Engineer: The target, a YciI family protein from a Chloroflexota bacterium, has this sequence: MKYILQMIVDESAWQNLTPEQMQPMIDEMERFNDQLRNGGAWVSGEGLDFSSNAKTVRVTDGERTVTDGPYGSAQEQLGGLWIIEAESIDDAVRWAKQVPMTNGSIEVRGLVPEE

The starting design is a 94-residue minibinder: MSRAELRERLRGDEDFREALRRFLAAREANTLVSPEGVEAMRRIIAKVAEIDPEYRRLAEKYGPRGGAIVELYLFQKALEALGSYEELREVLRE

A model of the two together, with the target as the first chain:
């Protein structure tokens, strides 16, 4: 059964970090990705562009408008995602606990099964 | 390439100078992750990658899949290649 892991972060917290502070964060994330692959749980994973460069299409009573920026004004935004294979939501949560981050959230949700 | 050589090669590049002004302004305003800040960072990355093979090799190592945090890392490495903030401000005074 497939689950999405959504990494939700405050990108502005990164803007003053040094390379020495960022290097281990990047390296640990690659190790987590390798653990998913070696465990047979990897389906896909992507890091996203800066949320300030997003565009949002809103639909209100059938009318479409396009605005610059992310959905909503939240400080934290989607920064990356994984699709994984796991036996249950509790198994997917065990993977999410291993994401190497200091601050932020991982939202875990099941995908509707494919036919 | 040395820091001083890299700065000298870029000193007269007006696109680089404008990107540097915008970056420094965004840094002072704490708005680096704004669209304007990201654009300035990307222009600086591109300029350094055009002329510094050592930096280009580093950028290739990390690749495109890491997202915004990897791009910020690569930008901070481009700044290291260029020099201190004081040295960068001196580029703009001339």
């Amino acid at each position: 059964m497939k689950y999405i892991l959504q990494m939700i972060v405050d990108e502005s917290a990164w803007q003053n970090l040094t390379p020495e502070q960022m290097q281990p964060m990047i390296d640990e994330m690659e190790r987590f990705n390798d653990q998913l692959r070696n465990g047979g749980a990897w389906v896909s994973g992507e890091g996203l562009d800066f949320s300030s460069n997003a565009k949002t299409v809103r639909v209100t009573d059938g009318e479409r408008t396009v605005t610059d920026g992310p959905y909503g004004s939240a400080q934290e935004q989607l920064g990356g995602l994984w699709i994984i294979e796991a036996e249950s939501i509790d198994d997917a949560v065990r993977w999410a606990k291993q994401v190497p981050m200091t601050n932020g959230s991982i939202e875990v949700r099941g995908l509707v099964p494919e036919e | 390439m040395s820091r001083a050589e890299l700065r000298e090669r870029l000193r007269g590049d007006e696109d680089f100078r404008e990107a540097l002004r915008r970056f420094l302004a965004a840094r002072e305003a704490n708005t680096l992750v704004s669209p304007e800040g990201v654009e300035a960072m990307r222009r600086i990355i591109a300029k350094v990658a055009e002329i510094d093979p050592e930096y280009r090799r580093l950028a290739e190592k990390y690749g495109p899949r890491g997202g915004a945090i990897v791009e910020l890392y690569l930008f901070q490495k481009a700044l290291e290649a260029l020099g201190s903030y004081e040295e960068l401000r001196e580029v703009l005074r001339e």

Where do they meet?

Analyst: On the target, the site spans a helical stretch including Trp14, Gln15, Pro19, Met22 and Ile26, and a region from Gly47 to Ser52. The binder covers it with a loop and helices 3, 4 and 5. All structures and binding changes here are computational predictions, not observations.

Engineer: Binder Gln76, in helix 5, rests against target Pro19. How does the swap Gln76Phe affect affinity?

Analyst: Predicted affinity increases, making this the current lead. Phenylalanine keeps Pro19 and adds target Gln15 and Met22, probably because a flat, nonpolar ring covers this patch better than an amide.

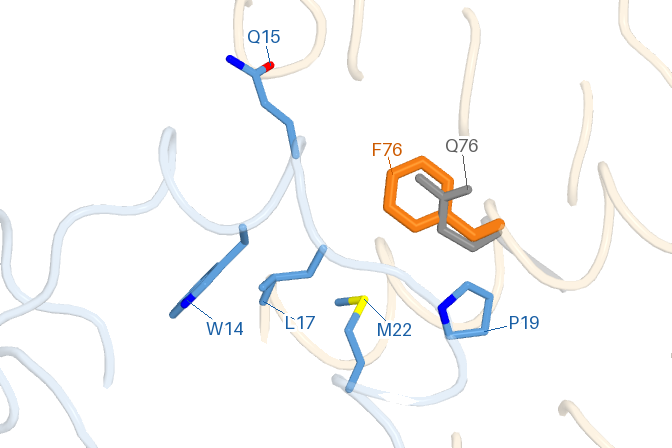
Gln76Phe is shown near target Gln15, Pro19 and Met22, with the old side chain gray, the new one orange and target residues blue. Throughout, dashed lines are the polar contacts of just the one model drawn; the discussion ignores those that don't recur across predictions.

Engineer: Binder Asn30, in the loop, hydrogen-bonds to target Gln15. Tyr62, in helix 4, bonds to target Gln23 and Asp27 and touches Ile26. Is binding worse or better with Asn30Thr and Tyr62Met?

Analyst: Neither, as modelled, so the lead stays. Threonine bonds to Gln15 through its backbone, and methionine keeps only Ile26. The tyrosine's hydrogen bonds may be dispensable.

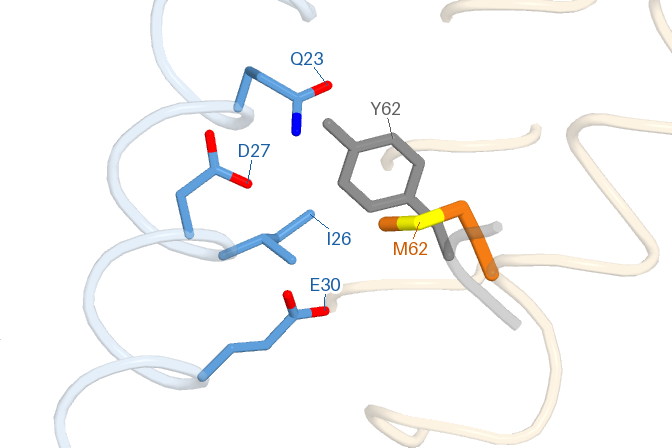
Tyr62Met is shown with target Gln23, Ile26 and Asp27.

Engineer: Binder Val38, in helix 3, touches target Phe50, and Leu72, in helix 5, touches target Trp14 and Met22. Would Val38His with Leu72Ile be a gain or a loss?

Analyst: A predicted loss. Histidine adds a hydrogen bond to target Ser52 and isoleucine adds Phe50, but binder Val33 loses its backbone bond to Ser52. Either swap could be responsible.

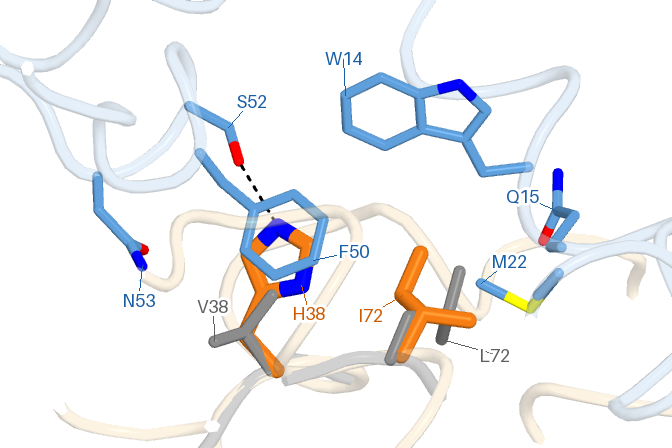
Leu72Ile and Val38His are shown with target Trp14, Met22, Phe50 and Ser52.

Engineer: Binder Phe76 covers target Gln15, Pro19 and Met22, while Glu80 touches Pro19 near the like-charged target Glu20. Do Phe76Met and Glu80Val cost us anything?

Analyst: Yes, computed binding falls. Methionine retains only Pro19, which valine scarcely reaches. Lost packing may outweigh any relief from charge repulsion.

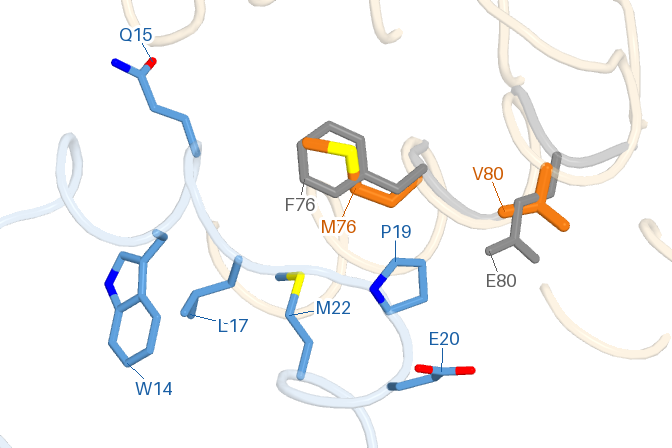
Phe76Met and Glu80Val are shown with target Pro19, Glu20 and Met22.

Engineer: Do Asn30Arg and Leu72Glu disrupt association? They replace a hydrogen bond to target Gln15 and packing against Trp14 and Met22.

Analyst: Yes, severely, in the prediction. Arginine only grazes Gln15, glutamate keeps just Trp14, and binder Phe76 loses Gln15 and Met22. A charge among nonpolar groups is a plausible cause, though the pair doesn't isolate it.

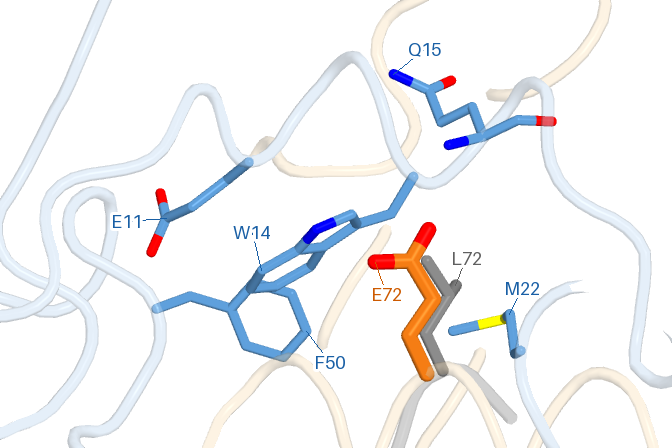
Leu72Glu is shown with target Trp14, Met22 and Phe50.

Engineer: Binder Tyr73, in helix 5, lies against target Pro19, Met22, Gln23 and Ile26, and hydrogen-bonds to Gln23. What does Tyr73Val do to affinity?

Analyst: Predicted affinity drops sharply. Valine holds only Met22 and Ile26, and binder Lys77 also loses Pro19. The tyrosine's reach and hydrogen bond both seem useful.

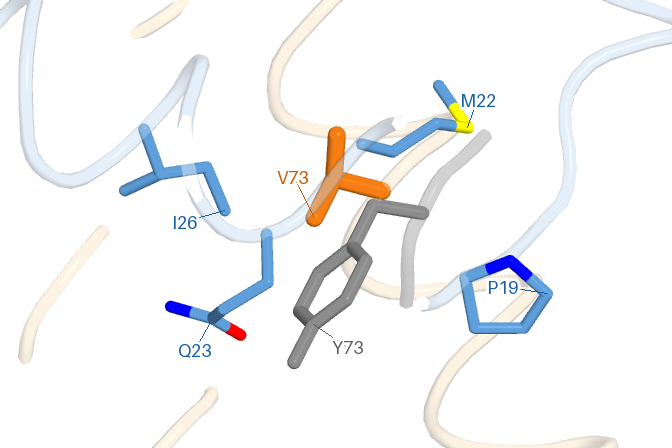
Tyr73Val is shown with target Pro19, Met22, Gln23 and Ile26.

Engineer: Binder Gly67, in a loop, skims target Gly47 and Leu48, and Phe76 has Gln15, Pro19 and Met22. Are Gly67Ser and Phe76Trp worse or better?

Analyst: Worse, as modelled. Serine settles against Gly47, while tryptophan keeps Pro19 and Met22 but misses Gln15. The larger ring may fit less well, or the loop may need glycine's flexibility.

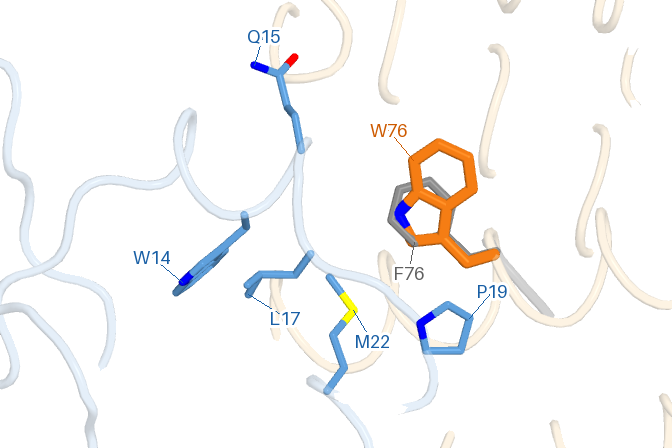
Phe76Trp is shown with target Gln15, Pro19 and Met22.

Engineer: Binder Ala68, in helix 5, touches target Phe50 and shares a backbone hydrogen bond with Leu48. Glu80 sits by target Pro19 and Glu20. Would Ala68Leu with Glu80Gln be a gain or a loss?

Analyst: A computed loss. Leucine adds target Glu11 and Trp14, and glutamine bonds to Glu20, but the backbone bond to Leu48 disappears. Perhaps that close approach needs a small side chain.

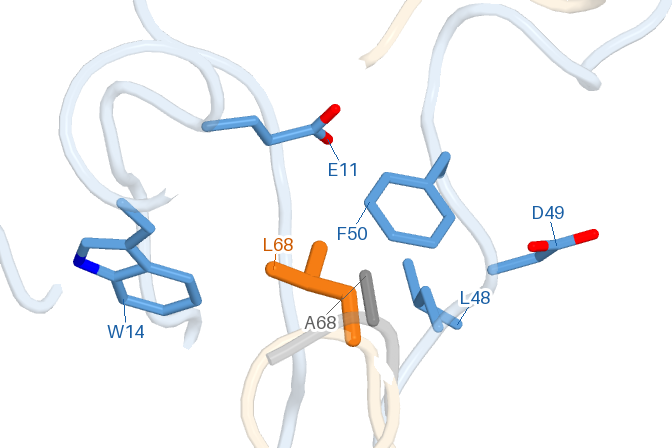
Ala68Leu is shown with target Glu11, Trp14, Leu48 and Phe50.

Engineer: Binder Leu32, in the loop, touches target Gln15 and bonds to it through the backbone. Glu71, in helix 5, touches target Phe50 near the like-charged Asp49. Do Leu32Ile and Glu71Gln cost anything?

Analyst: No, predicted binding holds, and the lead is unchanged. Isoleucine preserves both Gln15 interactions. Glutamine removes the repulsion but hardly meets Phe50, so those effects may cancel or simply be small.

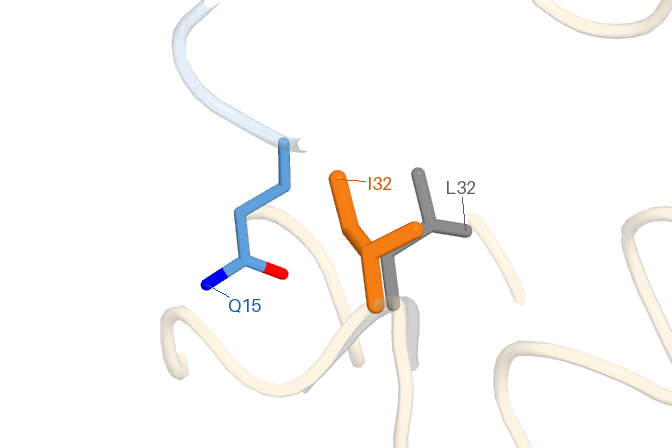
Leu32Ile is shown with target Gln15.

Engineer: Binder Val38 sits against target Phe50. Does Val38Trp disrupt association?

Analyst: Yes, the predicted disruption is large. Tryptophan touches target Asp49, Phe50 and Asn53 and bonds to Asp49, but binder Met41 loses Phe50. The bulk probably upsets a snug fit.

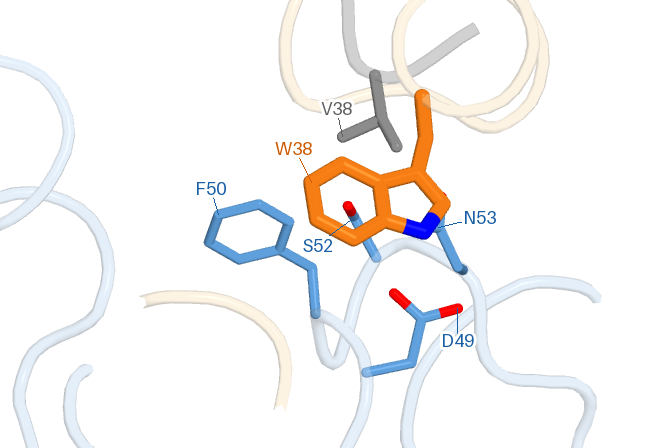
Val38Trp is shown with target Asp49, Phe50 and Asn53.

Engineer: What is the effect of Phe76Ser, replacing the ring on target Gln15, Pro19 and Met22?

Analyst: Computed affinity decreases. Serine reaches only Pro19, and binder Leu72 loses Met22 too. This single swap supports the value of the ring's coverage.

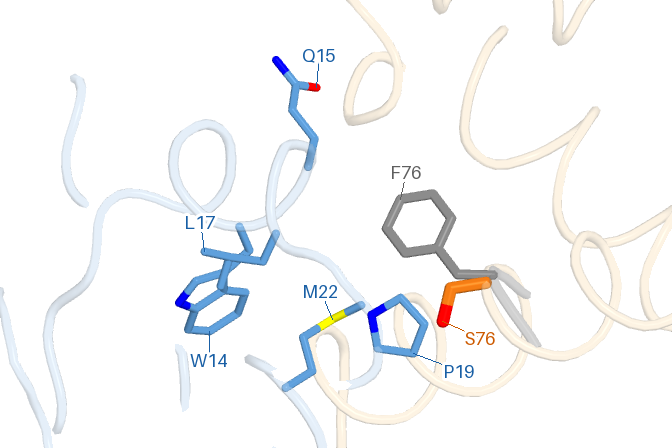
Phe76Ser is shown with target Gln15, Pro19 and Met22.

Engineer: Binder Leu72 contacts target Trp14 and Met22. Is binding worse or better with Leu72Trp?

Analyst: Worse, by prediction. Tryptophan adds target Gln15 and Phe50, yet binder Leu32 loses its backbone bond to Gln15. The ring may crowd the neighboring loop.

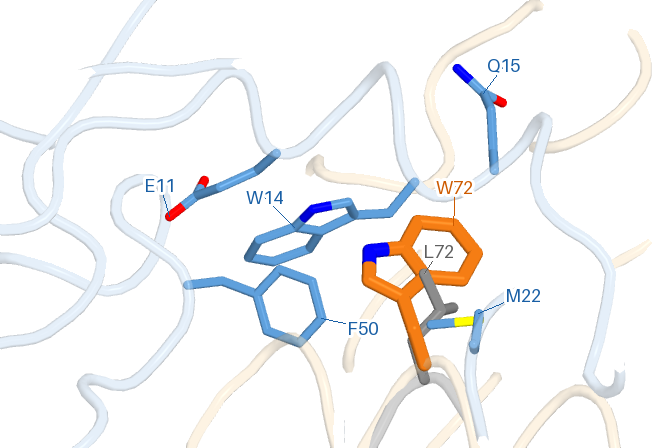
Leu72Trp is shown with target Trp14, Gln15, Met22 and Phe50.

Engineer: Binder Tyr62 contacts target Gln23, Ile26 and Asp27, and Tyr73 spans Pro19, Met22, Gln23 and Ile26. Are Tyr62Phe and Tyr73Glu a gain or a loss?

Analyst: A heavy predicted loss. Phenylalanine makes no lasting contact, and glutamate gives up Pro19 and the Gln23 hydrogen bond. Since the design with Met62 holds up, position 73 is the likelier cause.

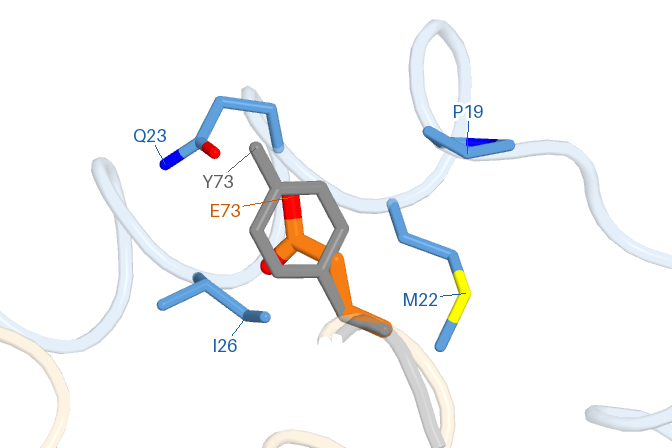
Tyr73Glu is shown with target Pro19, Met22, Gln23 and Ile26.

Engineer: Does Tyr73Glu cost us anything when paired with Glu80Leu? Both old residues touch target Pro19, the tyrosine also reaching Met22, Gln23 and Ile26.

Analyst: Yes, modelled binding declines. Glutamate bonds to the backbone of target Met25 and Ile26 but leaves Pro19 and Gln23, while leucine touches Pro19 and Glu20. These contacts apparently cannot replace the ring.

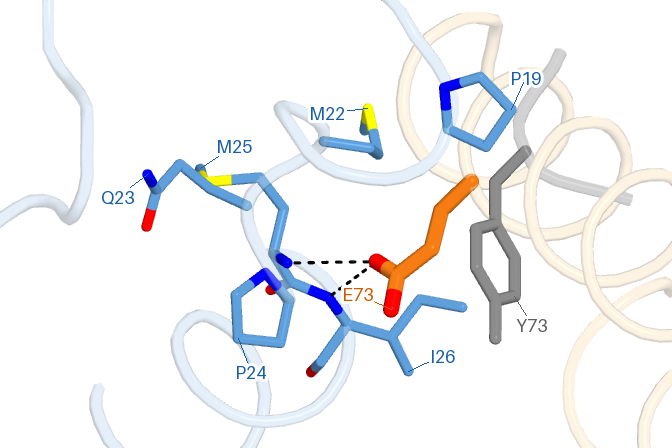
Tyr73Glu is shown with target Met22, Pro24, Met25 and Ile26.

Engineer: Binder Ser34, in the loop, brushes target Ser52, and Phe76 covers Gln15, Pro19 and Met22. Do Ser34Glu and Phe76Leu disrupt association?

Analyst: Yes, it is predicted to weaken. Glutamate remains marginal and leucine keeps only Pro19, suggesting that being nonpolar is not enough at 76.

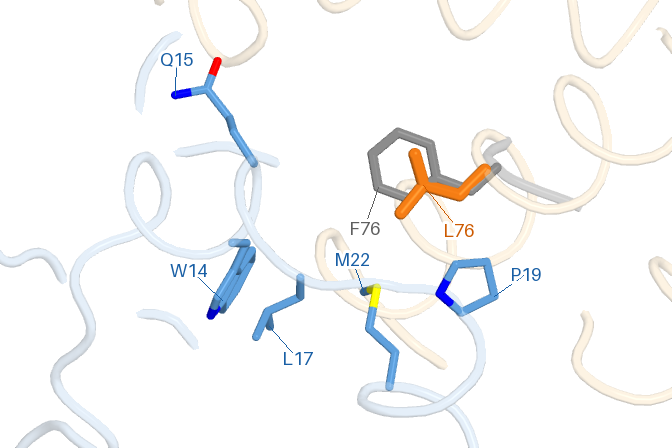
Phe76Leu is shown with target Gln15, Pro19 and Met22.

Engineer: Binder Pro35, in helix 3, leans on target Ser52. How does Pro35Arg affect affinity?

Analyst: Predicted affinity rises, and this becomes the current lead. Arginine forms a salt bridge with target Asp68 and hydrogen-bonds to Ser52 through both backbone and side chain. Its length, charge and backbone NH, which proline lacks, probably all help.

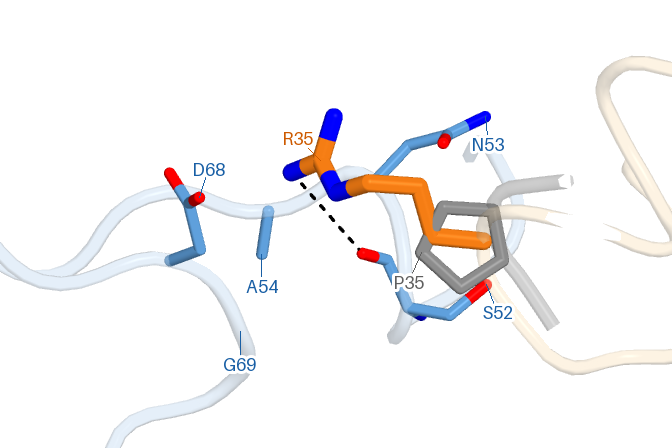
Pro35Arg is shown with target Ser52 and Asp68.

Engineer: Binder Arg65, in helix 4, now only grazes target Glu30, and Ile69, in helix 5, touches target Trp14. Is binding worse or better with Arg65Met and Ile69Phe?

Analyst: Better, as computed, so both join the current lead. Methionine lies against Ile26 and Glu30, and phenylalanine reaches Trp14, Leu17, Met22, Met25 and Ile26 on the target. Filling this nonpolar patch likely helps, though the credit can't be divided.

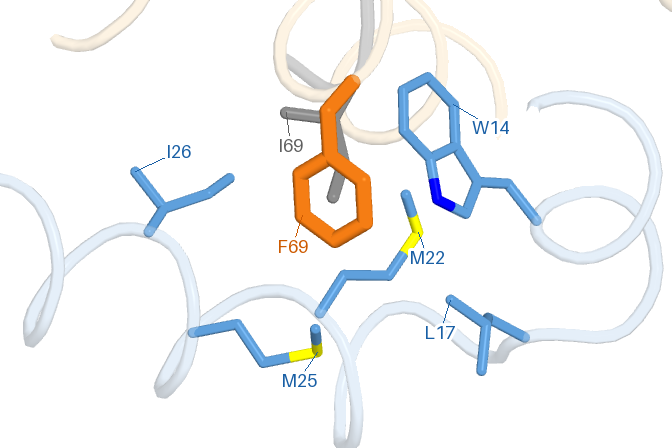
Ile69Phe is shown with target Trp14, Leu17, Met22, Met25 and Ile26.

Engineer: Phe69 has those contacts, and binder Val33, in the loop, touches target Glu11, Ser12, Gln15 and Phe50 and bonds to Ser52. Would Val33Ile with Phe69Leu be a gain or a loss?

Analyst: A predicted loss. Isoleucine drops Gln15, leucine drops Leu17, and binder Arg35 loses its backbone bond to Ser52. Either swap might loosen the fit.

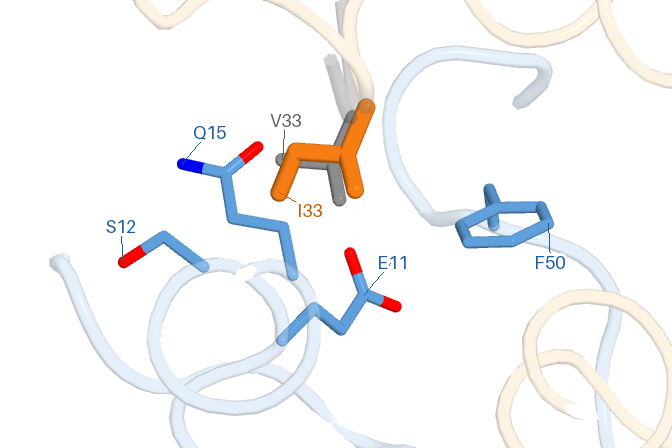
Val33Ile is shown with target Glu11, Ser12, Gln15 and Phe50.

Engineer: Binder Val38 still rests on target Phe50. Does Val38Phe cost anything?

Analyst: Yes, a great deal of predicted binding. The ring touches Phe50, but binder Val33 and Met41 both lose it, and Val33 loses its Ser52 bond. As with tryptophan, bulk seems to displace the neighbors.

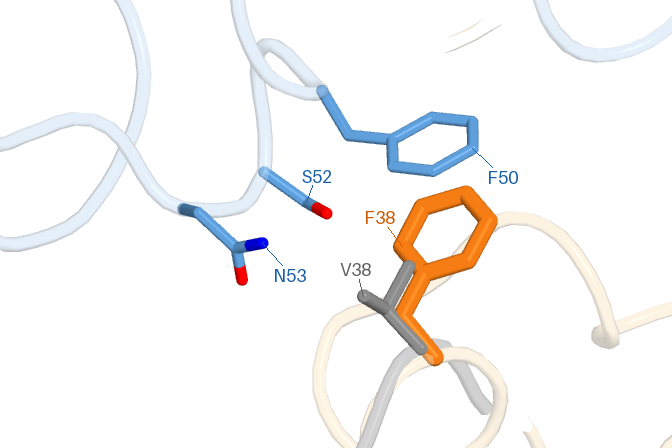
Val38Phe is shown with target Phe50, Ser52 and Asn53.

Engineer: Which design is best overall?

Analyst: The one carrying Pro35Arg, Arg65Met, Ile69Phe and Gln76Phe, predicted to bind far better than the start, with a confidently modelled interface. Its sequence is: MSRAELRERLRGDEDFREALRRFLAAREANTLVSREGVEAMRRIIAKVAEIDPEYRRLAEKYGPMGGAFVELYLFFKALEALGSYEELREVLRE

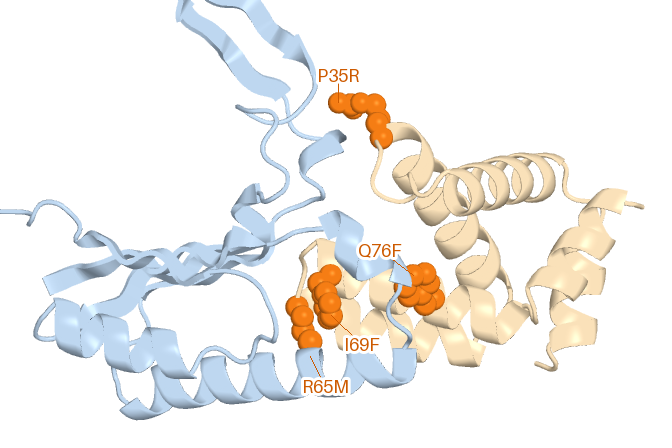
The final complex has the target in pale blue, the binder in pale orange and the side chains that differ from the start as orange spheres.

Engineer: What does this target want from a binder?

Analyst: The predictions favor broad nonpolar coverage of the target's helical stretch from Trp14 to Ile26: phenylalanine at binder 76, tyrosine at 73, leucine at 72, and phenylalanine at 69 together with methionine at 65. Around target Phe50 they favor compact residues, valine at binder 38 and, less certainly, Val33 and Ala68, with the backbone bonds to target Leu48 and Ser52 intact. Arginine at binder 35 adds a polar anchor to target Asp68.

They argue against bulky rings at binder 38 or 72, smaller side chains at 73 or 76, and probably acids at 72 or 73. Removing like charges at 71 or 80 shows no predicted benefit in the pairs tried, and new contacts often fail to pay when they displace existing ones.